Tuning a minibinder against a DUF86 protein

The target was a DUF86 domain-containing protein from the Microgenomates group, and the sequence used may represent just one domain of it. The site was a mostly helical surface with adjoining loops, mixing hydrophobic, polar and charged residues.

Target sequence: MAIDKNLIKAKLEELKTAIRKIENMDLTMEMILGDEDIQDLIDRRMQIAIESCIDISTHLSAGLELPRKEYASDVFLLLGENNILSNDIARKMAGAVGLRNILVHEYAEIDYKLAYSDLEAKLKDLKTFGRETIEFLEKH

Starting minibinder, 70 residues: SKEKIKEAVKKVLEENPDLKHFLAEKGLPPDDDNLNKMAEFALKVLGDDGKYSEKEVFKAILKFASKVLE

Here is the predicted structure of the unmutated complex.
């Protein structure tokens, strides 16, 4: 099999660690809006989490010899189309790529309410992506 | 003009599918109604001088989304 399961499992551990670190901050929107140090931490941790998912999706797509996609969000949608991910999670992950792009763009200011008003739901989606990835690897 | 900025908004979303998917998951799919609203807001924020950079339009779209979802 062209898929390197050890690589994916390492990326899943990175994802799990980033999520745990965010959850341990026990954040409210008030805390995020009011503290630049918290903003720096959540931005970096969320970026790591989403990039781990992008790396996994890119590796899966290449290992399964799926068509190349120019945009990371389209790779997730392709995995949904090919039943590697549920369509709901594929769509949620395509949206998460957009969040990562906002976090890494050289803007003067990030809109933290827009970025993180759905933080708990976003973390749940990332966890579900991890579970669906593990399930795929166990069957293939 | 409003037509020019609407075309600029469409172009930004077409060239940045990641942004498009982010907005769609926030409840702002790029249907004609939302595109018109984005264009109207961007015209208001950027003015009608016909010179719109991709970065300025991108930031205007995000500001619109933040205001609508507020």
């Amino acid at each position: 099999m062209a898929i390197d399961k050890n690589l994916i499992k390492a990326k899943l551990e990175e994802l799990k660690t980033a999520i745990r670190k965010i959850e341990n901050m026990d954040l409210t929107m008030e805390m995020i809006l009011g503290d630049e140090d918290i903003q720096d931490l959540i931005d970096r941790r969320m970026q790591i989490a989403i990039e781990s998912c992008i790396d996994i999706s890119t590796h899966l797509s290449a290992g399964l010899e799926l068509p190349r996609k120019e945009y990371a969000s389209d790779v997730f949608l392709l995995l949904g189309e090919n039943n590697i991910l549920s369509n709901d999670i594929a769509r949620k992950m395509a949206g998460a790529v957009g969040l990562r792009n906002i976090l890494v763009h050289e803007y003067a200011e990030i809109d933290y309410k827009l970025a993180y008003s759905d933080l708990e739901a976003k973390l749940k989606d990332l966890k579900t992506f991890g579970r669906e990835t593990i399930e795929f690897l166990e069957k293939h | 003009s409003k037509e020019k900025i609407k075309e600029a908004v469409k172009k930004v979303l077409e060239e940045n599918p990641d942004l498009k998917h982010f907005l769609a998951e926030k409840g702002l799919p790029p249907d004609d109604d939302n595109l018109n609203k984005m264009a109207e807001f961007a015209l208001k924020v950027l003015g009608d001088d016909g010179k719109y950079s991709e970065k300025e339009v991108f930031k205007a779209i995000l500001k619109f989304a933040s205001k609508v979802l507020e």

All structures and binding effects here were computed rather than measured, and they may be mistaken.

The binder met the target with its second and fourth helices. A script chose the mutations, and each candidate was built on and compared with the best design so far, called the working design. Mutations always refer to the binder.

The first candidate combined D18N, K59G and E70D. Asp18, in helix 2, hydrogen-bonded to the target's Ser73 and Asn101 and lay against Val97. Lys59, in helix 4, rested on the target's Tyr107, and the terminal Glu70 grazed its Lys113. The triple mutant was predicted to bind less avidly than the working design. It could not be placed reliably on the target, so there were no new contacts to read, and no single mutation could be blamed.

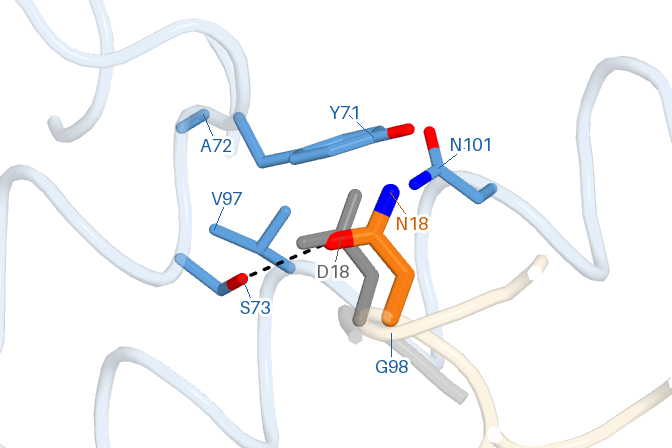
D18N near the target's Ser73, Val97, Gly98 and Asn101, with the old side chain in gray, the new one in orange and target residues in blue. The close-ups each come from a single predicted structure, whose polar contacts are dashed; the text counts only contacts that most of the models share.

Next came L62S, in helix 4, where the leucine nestled against the target's Ile102 and Leu114. With L62S, the binder appeared in the model to bind less tightly, and its position became uncertain. Serine is short and polar, so it probably left those two hydrophobic side chains without a partner.

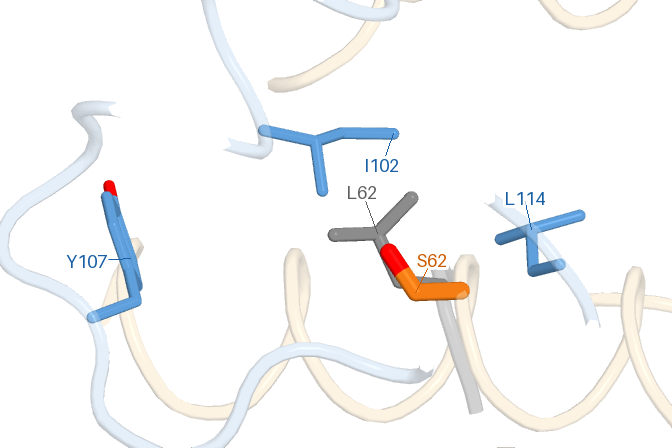
L62S beside the target's Ile102, Tyr107 and Leu114.

F22M, E25Q and L62Y were tried together. In helix 2, Phe22 covered the target's Gly98, Leu99, Ile102 and Leu114, while Glu25 lay along its Arg91, Lys92 and Gly95. Leu62 shared Ile102 and Leu114 with Phe22. Bearing these substitutions, the binder was predicted to bind less strongly, with no dependable placement. Reshaping two residues on the same hydrophobic patch may have spoiled the fit, though their effects could not be separated from that of E25Q.

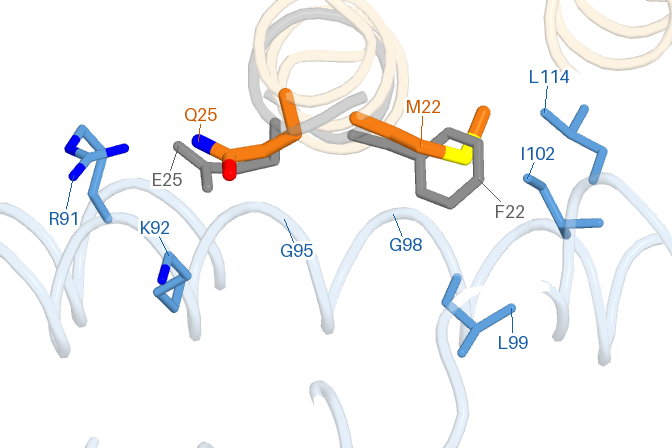
F22M and E25Q, overlaid on the earlier design's pose, with the target's Arg91, Lys92, Leu99, Ile102 and Leu114.

L62E put a glutamate in place of the leucine touching the target's Ile102 and Leu114. With L62E, the binder was expected to bind less tightly, and the model settled on no clear arrangement. Glutamate has more reach than serine, but burying a charge against hydrocarbon is costly. Together, the two single mutants suggested that this position needed a nonpolar side chain.

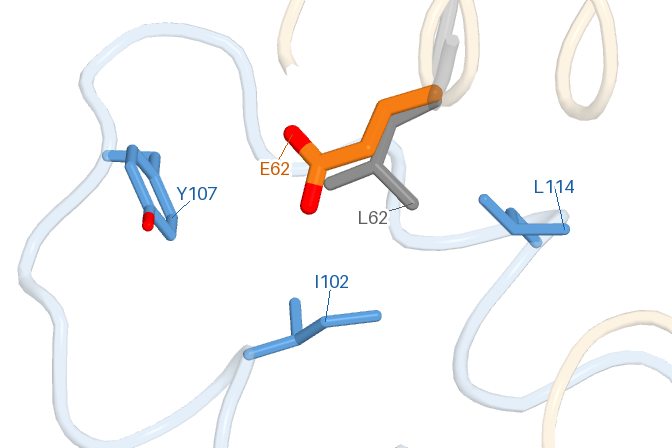
L62E beside the target's Ile102, Tyr107 and Leu114.

D18G removed the side chain that touched the target's Val97 and hydrogen-bonded to its Ser73 and Asn101. The predicted interface for D18G was far better than that of the working design, which it replaced. Gly18 only brushed the target's Ser73, Ala94, Gly95, Val97 and Gly98. The binder's Phe22 gained contact with Gly95, while its His21 lost Ser73.

Why would giving up hydrogen bonds help? The target has small residues here, and glycine may have let helix 2 settle against them more comfortably. Aspartate's bonds may also have failed to repay the cost of stripping water from its charge.

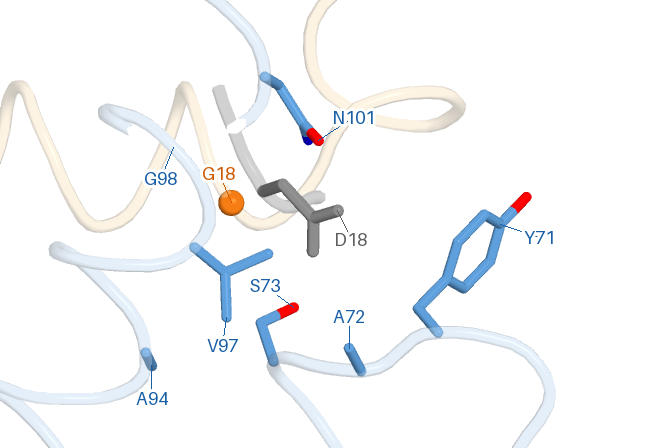
D18G among the target's Ser73, Ala94, Val97, Gly98 and Asn101.

E14Y changed a helix 1 glutamate that made only glancing contact with the target's Tyr71. The E14Y mutant was predicted to bind about as avidly as the working design, and it was not kept. The new ring was just as marginal a neighbor to Tyr71, presumably too far away for useful aromatic stacking.

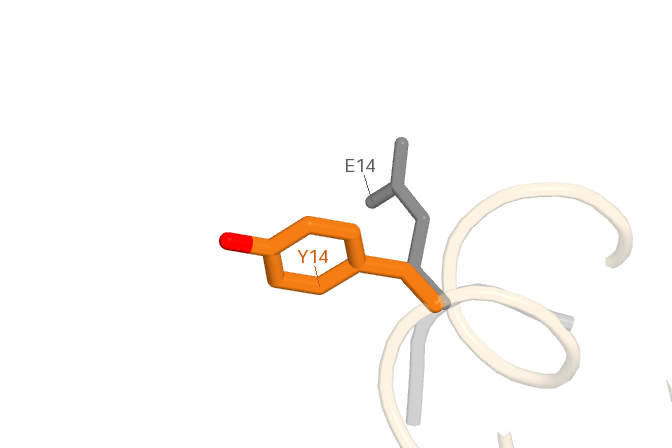
E14Y, with no target residue close enough to be drawn.

K59M replaced the lysine lying on the target's Tyr107. With K59M, the binder appeared in the model to bind about as tightly. Methionine leaned on the target's His105 instead. One modest contact seemed to have been traded for another, and the working design kept its lysine.

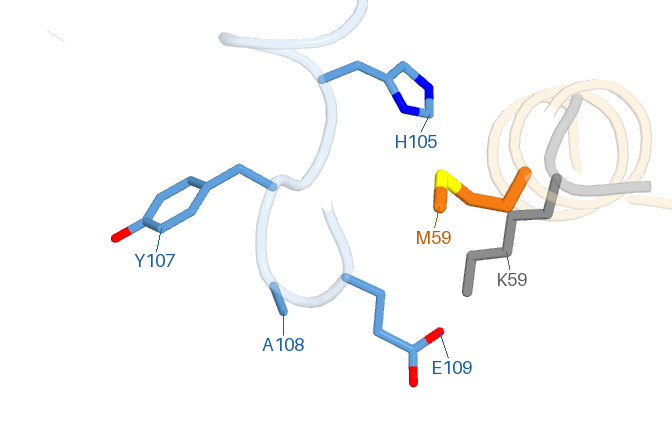
K59M near the target's His105, Tyr107, Ala108 and Glu109.

H21Y enlarged a helix 2 residue that sat against the target's Ala94. Bearing this substitution, the binder was predicted to bind with essentially unchanged strength. Tyr21 touched the target's Ser73, Leu77 and Ala94 and hydrogen-bonded to Asp74, and the binder's Leu19 picked up Ile102. The contacts did not explain why these additions brought no gain, and His21 stayed.

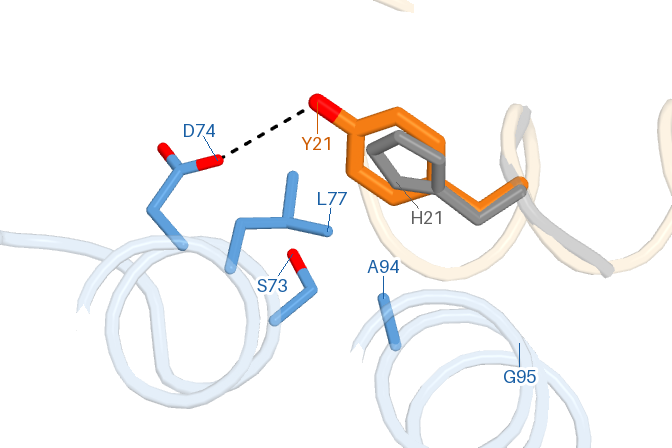
H21Y with the target's Ser73, Asp74, Leu77 and Ala94.

E15H altered another helix 1 glutamate at the fringe of the target's Tyr71. With E15H, the binder was expected to bind about as tightly, so the working design stood. Histidine also only skimmed Tyr71, suggesting that this end of helix 1 contributed little.

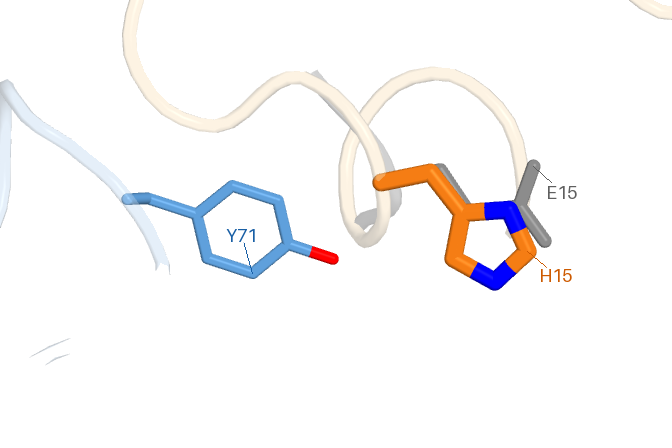
E15H near the target's Tyr71.

Another candidate carried E14S, K26Q and S66G. Glu14 grazed the target's Tyr71. Lys26, in helix 2, formed a salt bridge with the target's Asp118, lay against Leu114 and hydrogen-bonded to its backbone. Ser66, in helix 4, hydrogen-bonded to the target's Asp111. The predicted interface was about as good as that of the working design, and the trio was not adopted. Ser14 remained peripheral, Gln26 found a hydrogen bond to the target's Ser117, and Gly66 only brushed Asp111 and Leu114. The lost polar links may have been worth little, since water competes for exposed groups, or the new bond may have compensated.

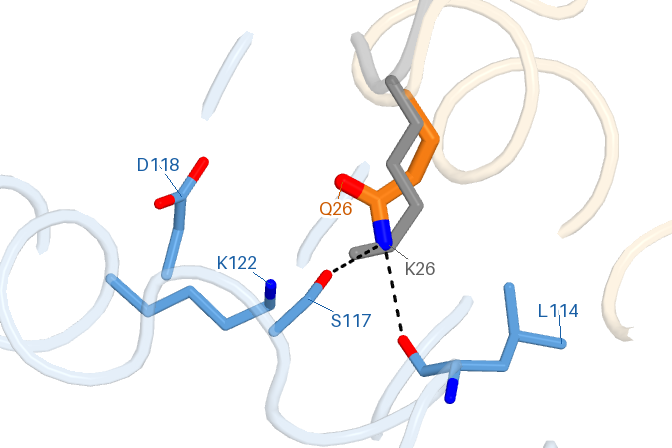
K26Q near the target's Leu114, Ser117, Asp118 and Lys122.

K59E reversed the charge of the residue resting on the target's Tyr107. The K59E mutant was predicted to bind about as avidly as the working design, which stayed as it was. Glutamate kept the Tyr107 contact. With lysine, methionine and glutamate performing alike, a flexible chain seemed to matter more than the charge at its tip.

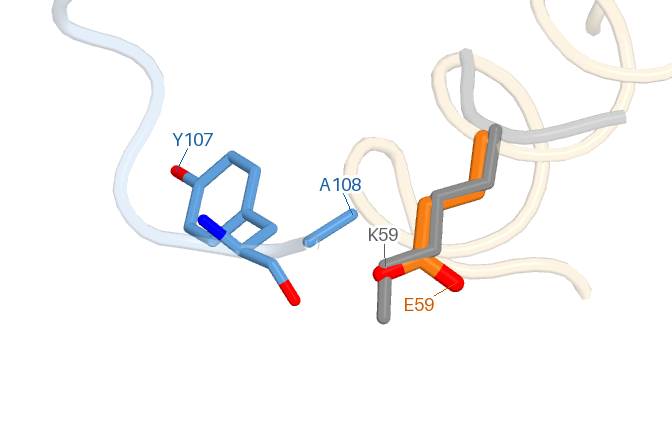
K59E beside the target's Tyr107 and Ala108.

K2V, E25N and F58Y arrived together. Lys2, in helix 1, had no lasting contact with the target. Glu25 at this stage formed a salt bridge with the target's Arg91 and touched Lys92, while Phe58, in helix 4, lay against its Tyr107. With these mutations, the binder appeared in the model to bind more tightly, and all three entered the working design. Val2 stayed clear of the target and Tyr58 kept the Tyr107 contact. Asn25 still touched Lys92 but now hydrogen-bonded to the backbone of Arg91. A short amide gripping the backbone may have been a steadier link than a salt bridge between flexible chains, but none of the three mutations was tested alone.

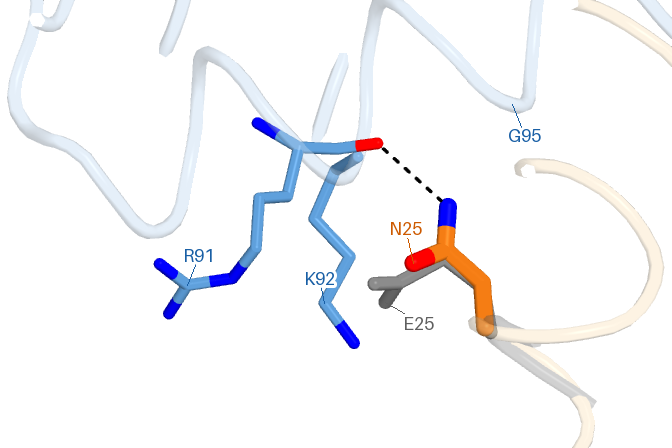
E25N with the target's Arg91, Lys92 and Gly95.

E54L, Y58E and A65V all fell in helix 4. Glu54 grazed the target's Tyr107, Tyr58 lay against that same ring, and Ala65 touched the target's Leu114. Bearing these substitutions, the binder was predicted to bind less strongly. Leu54 made no lasting contact, Glu58 only skimmed His105, and Val65 had just a faint touch on Leu114. A new hydrogen bond from the binder's Asn16 to the target's Asn101 did not make up the difference. Losing the aromatic partner for Tyr107 was a plausible cause, though the branched valine may also have fitted poorly.

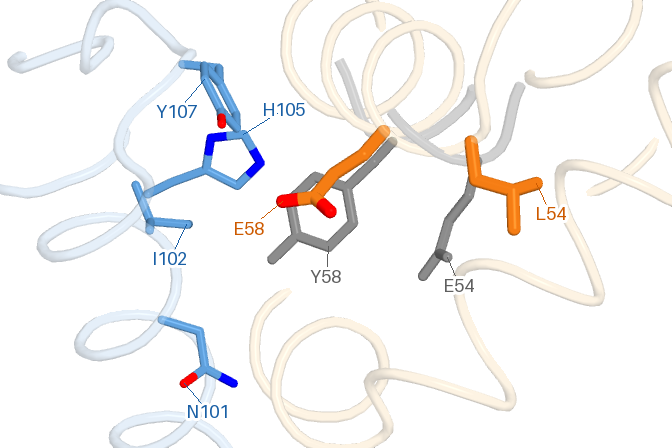
Y58E and E54L near the target's Asn101, Ile102, His105 and Tyr107.

H21D, L62F and L69M formed the next candidate. His21 touched the target's Leu77 and Ala94, Leu62 met its Ile102 and Leu114, and Leu69, in helix 4, brushed Leu114. With this set, the binder was expected to bind far less tightly, and no trustworthy complex emerged. Aspartate would have brought a charge to a nonpolar spot, and phenylalanine, though hydrophobic, may have been too bulky for the leucine's space. The effects could not be disentangled.

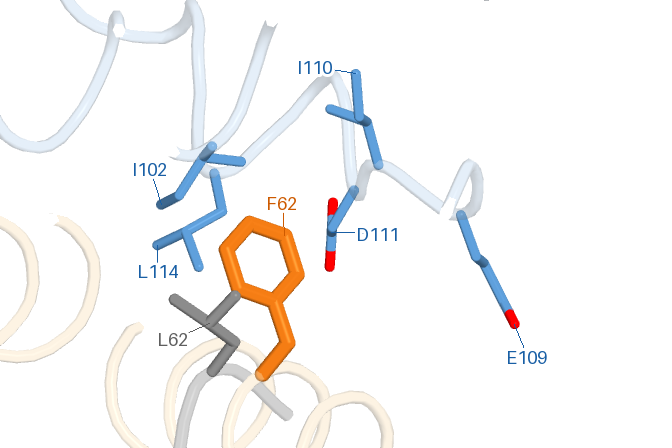
L62F among the target's Ile102, Ile110, Asp111 and Leu114.

F22R, A65V and E70K followed. Phe22 spanned the target's Gly95, Leu99, Ile102 and Leu114, Ala65 touched Leu114, and Glu70 grazed Lys113. The predicted interface was far worse than that of the working design, with the binder's location left in doubt. Arginine in the middle of the hydrophobic patch was the likeliest culprit, although valine at 65 and a new positive charge near the target's Lys113 could have contributed.

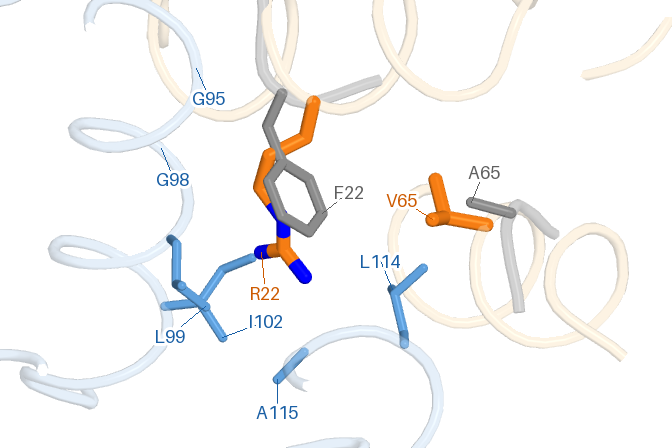
F22R and A65V, overlaid on the earlier design's pose, with the target's Gly95, Leu99, Ile102 and Leu114.

K4M changed a helix 1 lysine that had no persistent contact with the target. The K4M mutant was predicted to bind about as avidly as the working design and was set aside. Methionine did not engage the target either, which probably explained the indifference.

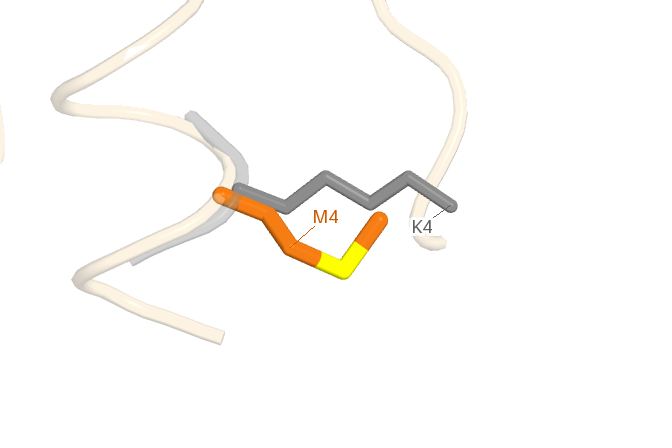
K4M, with no target residue near enough to be shown.

H21Y then came up on the updated working design, where His21 touched the target's Leu77 and Ala94. With H21Y, the binder appeared in the model to bind about as tightly. Tyrosine kept both contacts and added Ser73, this time without the hydrogen bond to Asp74. Either ring seemed to cover this spot adequately, and histidine was retained.

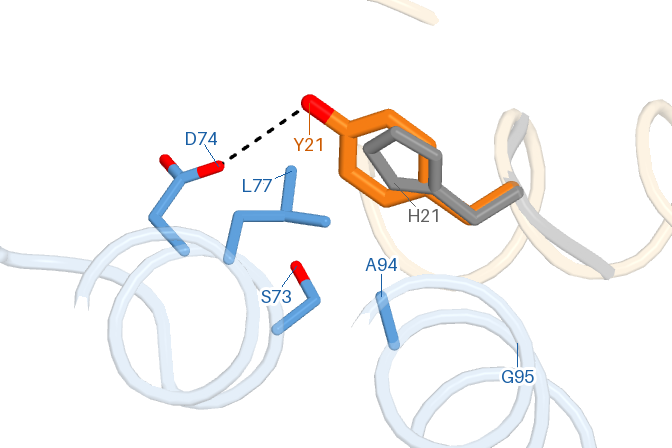
H21Y on the updated design, beside the target's Ser73, Asp74, Leu77 and Ala94.

G18S, Y58F and E70Q were tested as a group. Gly18 lightly touched the target's Ser73, Ala94, Gly95 and Gly98, Tyr58 lay on Tyr107, and Glu70 grazed Lys113. Bearing these substitutions, the binder was predicted to bind less strongly. Ser18 met Val97 and hydrogen-bonded to Asn101, much as aspartate had. Phe58 shifted to His105, Gln70 drifted out of contact, and the binder's Lys59 gained a hydrogen bond to the backbone of the target's Tyr107. The result fitted the idea that even a small side chain at 18 got in the way, but the loss of the Tyr58 hydroxyl could also have mattered.

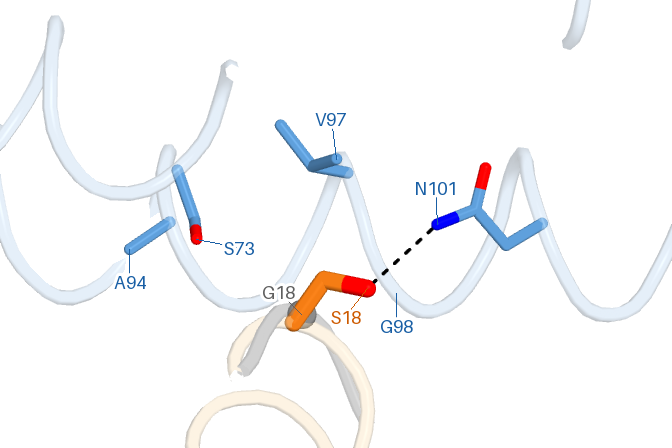
G18S among the target's Ser73, Ala94, Val97, Gly98 and Asn101.

K59Y placed a ring where lysine had rested on the target's Tyr107. With K59Y, the binder was expected to bind less tightly. Tyr59 lost that contact and only brushed the target's His105 and Glu106. The rigid ring probably could not lie along this loop as lysine, methionine and glutamate had.

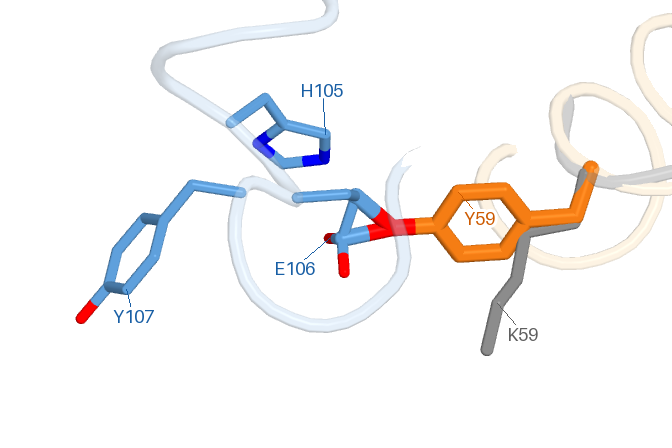
K59Y near the target's His105, Glu106 and Tyr107.

The best design overall carried K2V, D18G, E25N and F58Y. It was predicted to bind far better than the starting minibinder, and its interface was modelled with confidence.

Final sequence: SVEKIKEAVKKVLEENPGLKHFLANKGLPPDDDNLNKMAEFALKVLGDDGKYSEKEVYKAILKFASKVLE

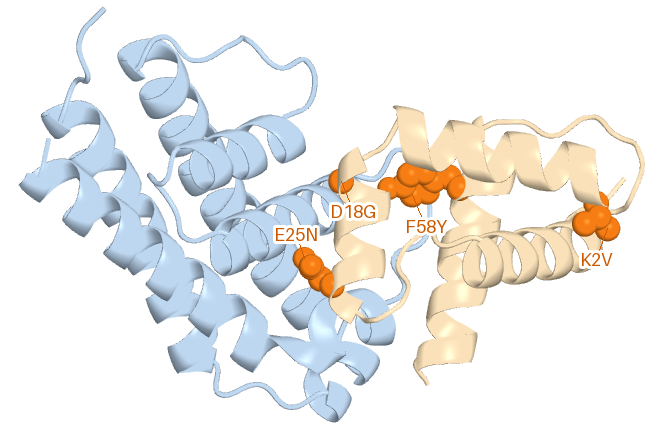
The final complex, with the target in pale blue, the binder in pale orange and side chains that differ from the start as orange spheres.

For this target, the predictions favored a hydrophobic center, with the binder's Phe22 and Leu62 covering the target's Ile102 and Leu114, Phe22 also reaching Gly95 and Leu99, and a small Ala65 alongside. Every candidate that altered 22 or 62 fared worse, with the clearest evidence against polar or charged residues at 62. The largest predicted gain came from glycine at binder position 18, facing the target's Ala94 to Gly98 stretch, even at the price of hydrogen bonds.

Around that center, the predictions favored histidine or tyrosine at binder position 21, over the target's Leu77 and Ala94. They also supported asparagine at 25, by the target's Arg91, and tyrosine at 58, on its Tyr107, though only as part of a combined change. Binder position 59 accepted flexible side chains regardless of charge, while the polar links at 26 and 66 looked negotiable and the helix 1 mutations tried alone made little difference. The things to avoid appeared to be charge on the hydrophobic patch, a side chain at 18 and a rigid ring at 59.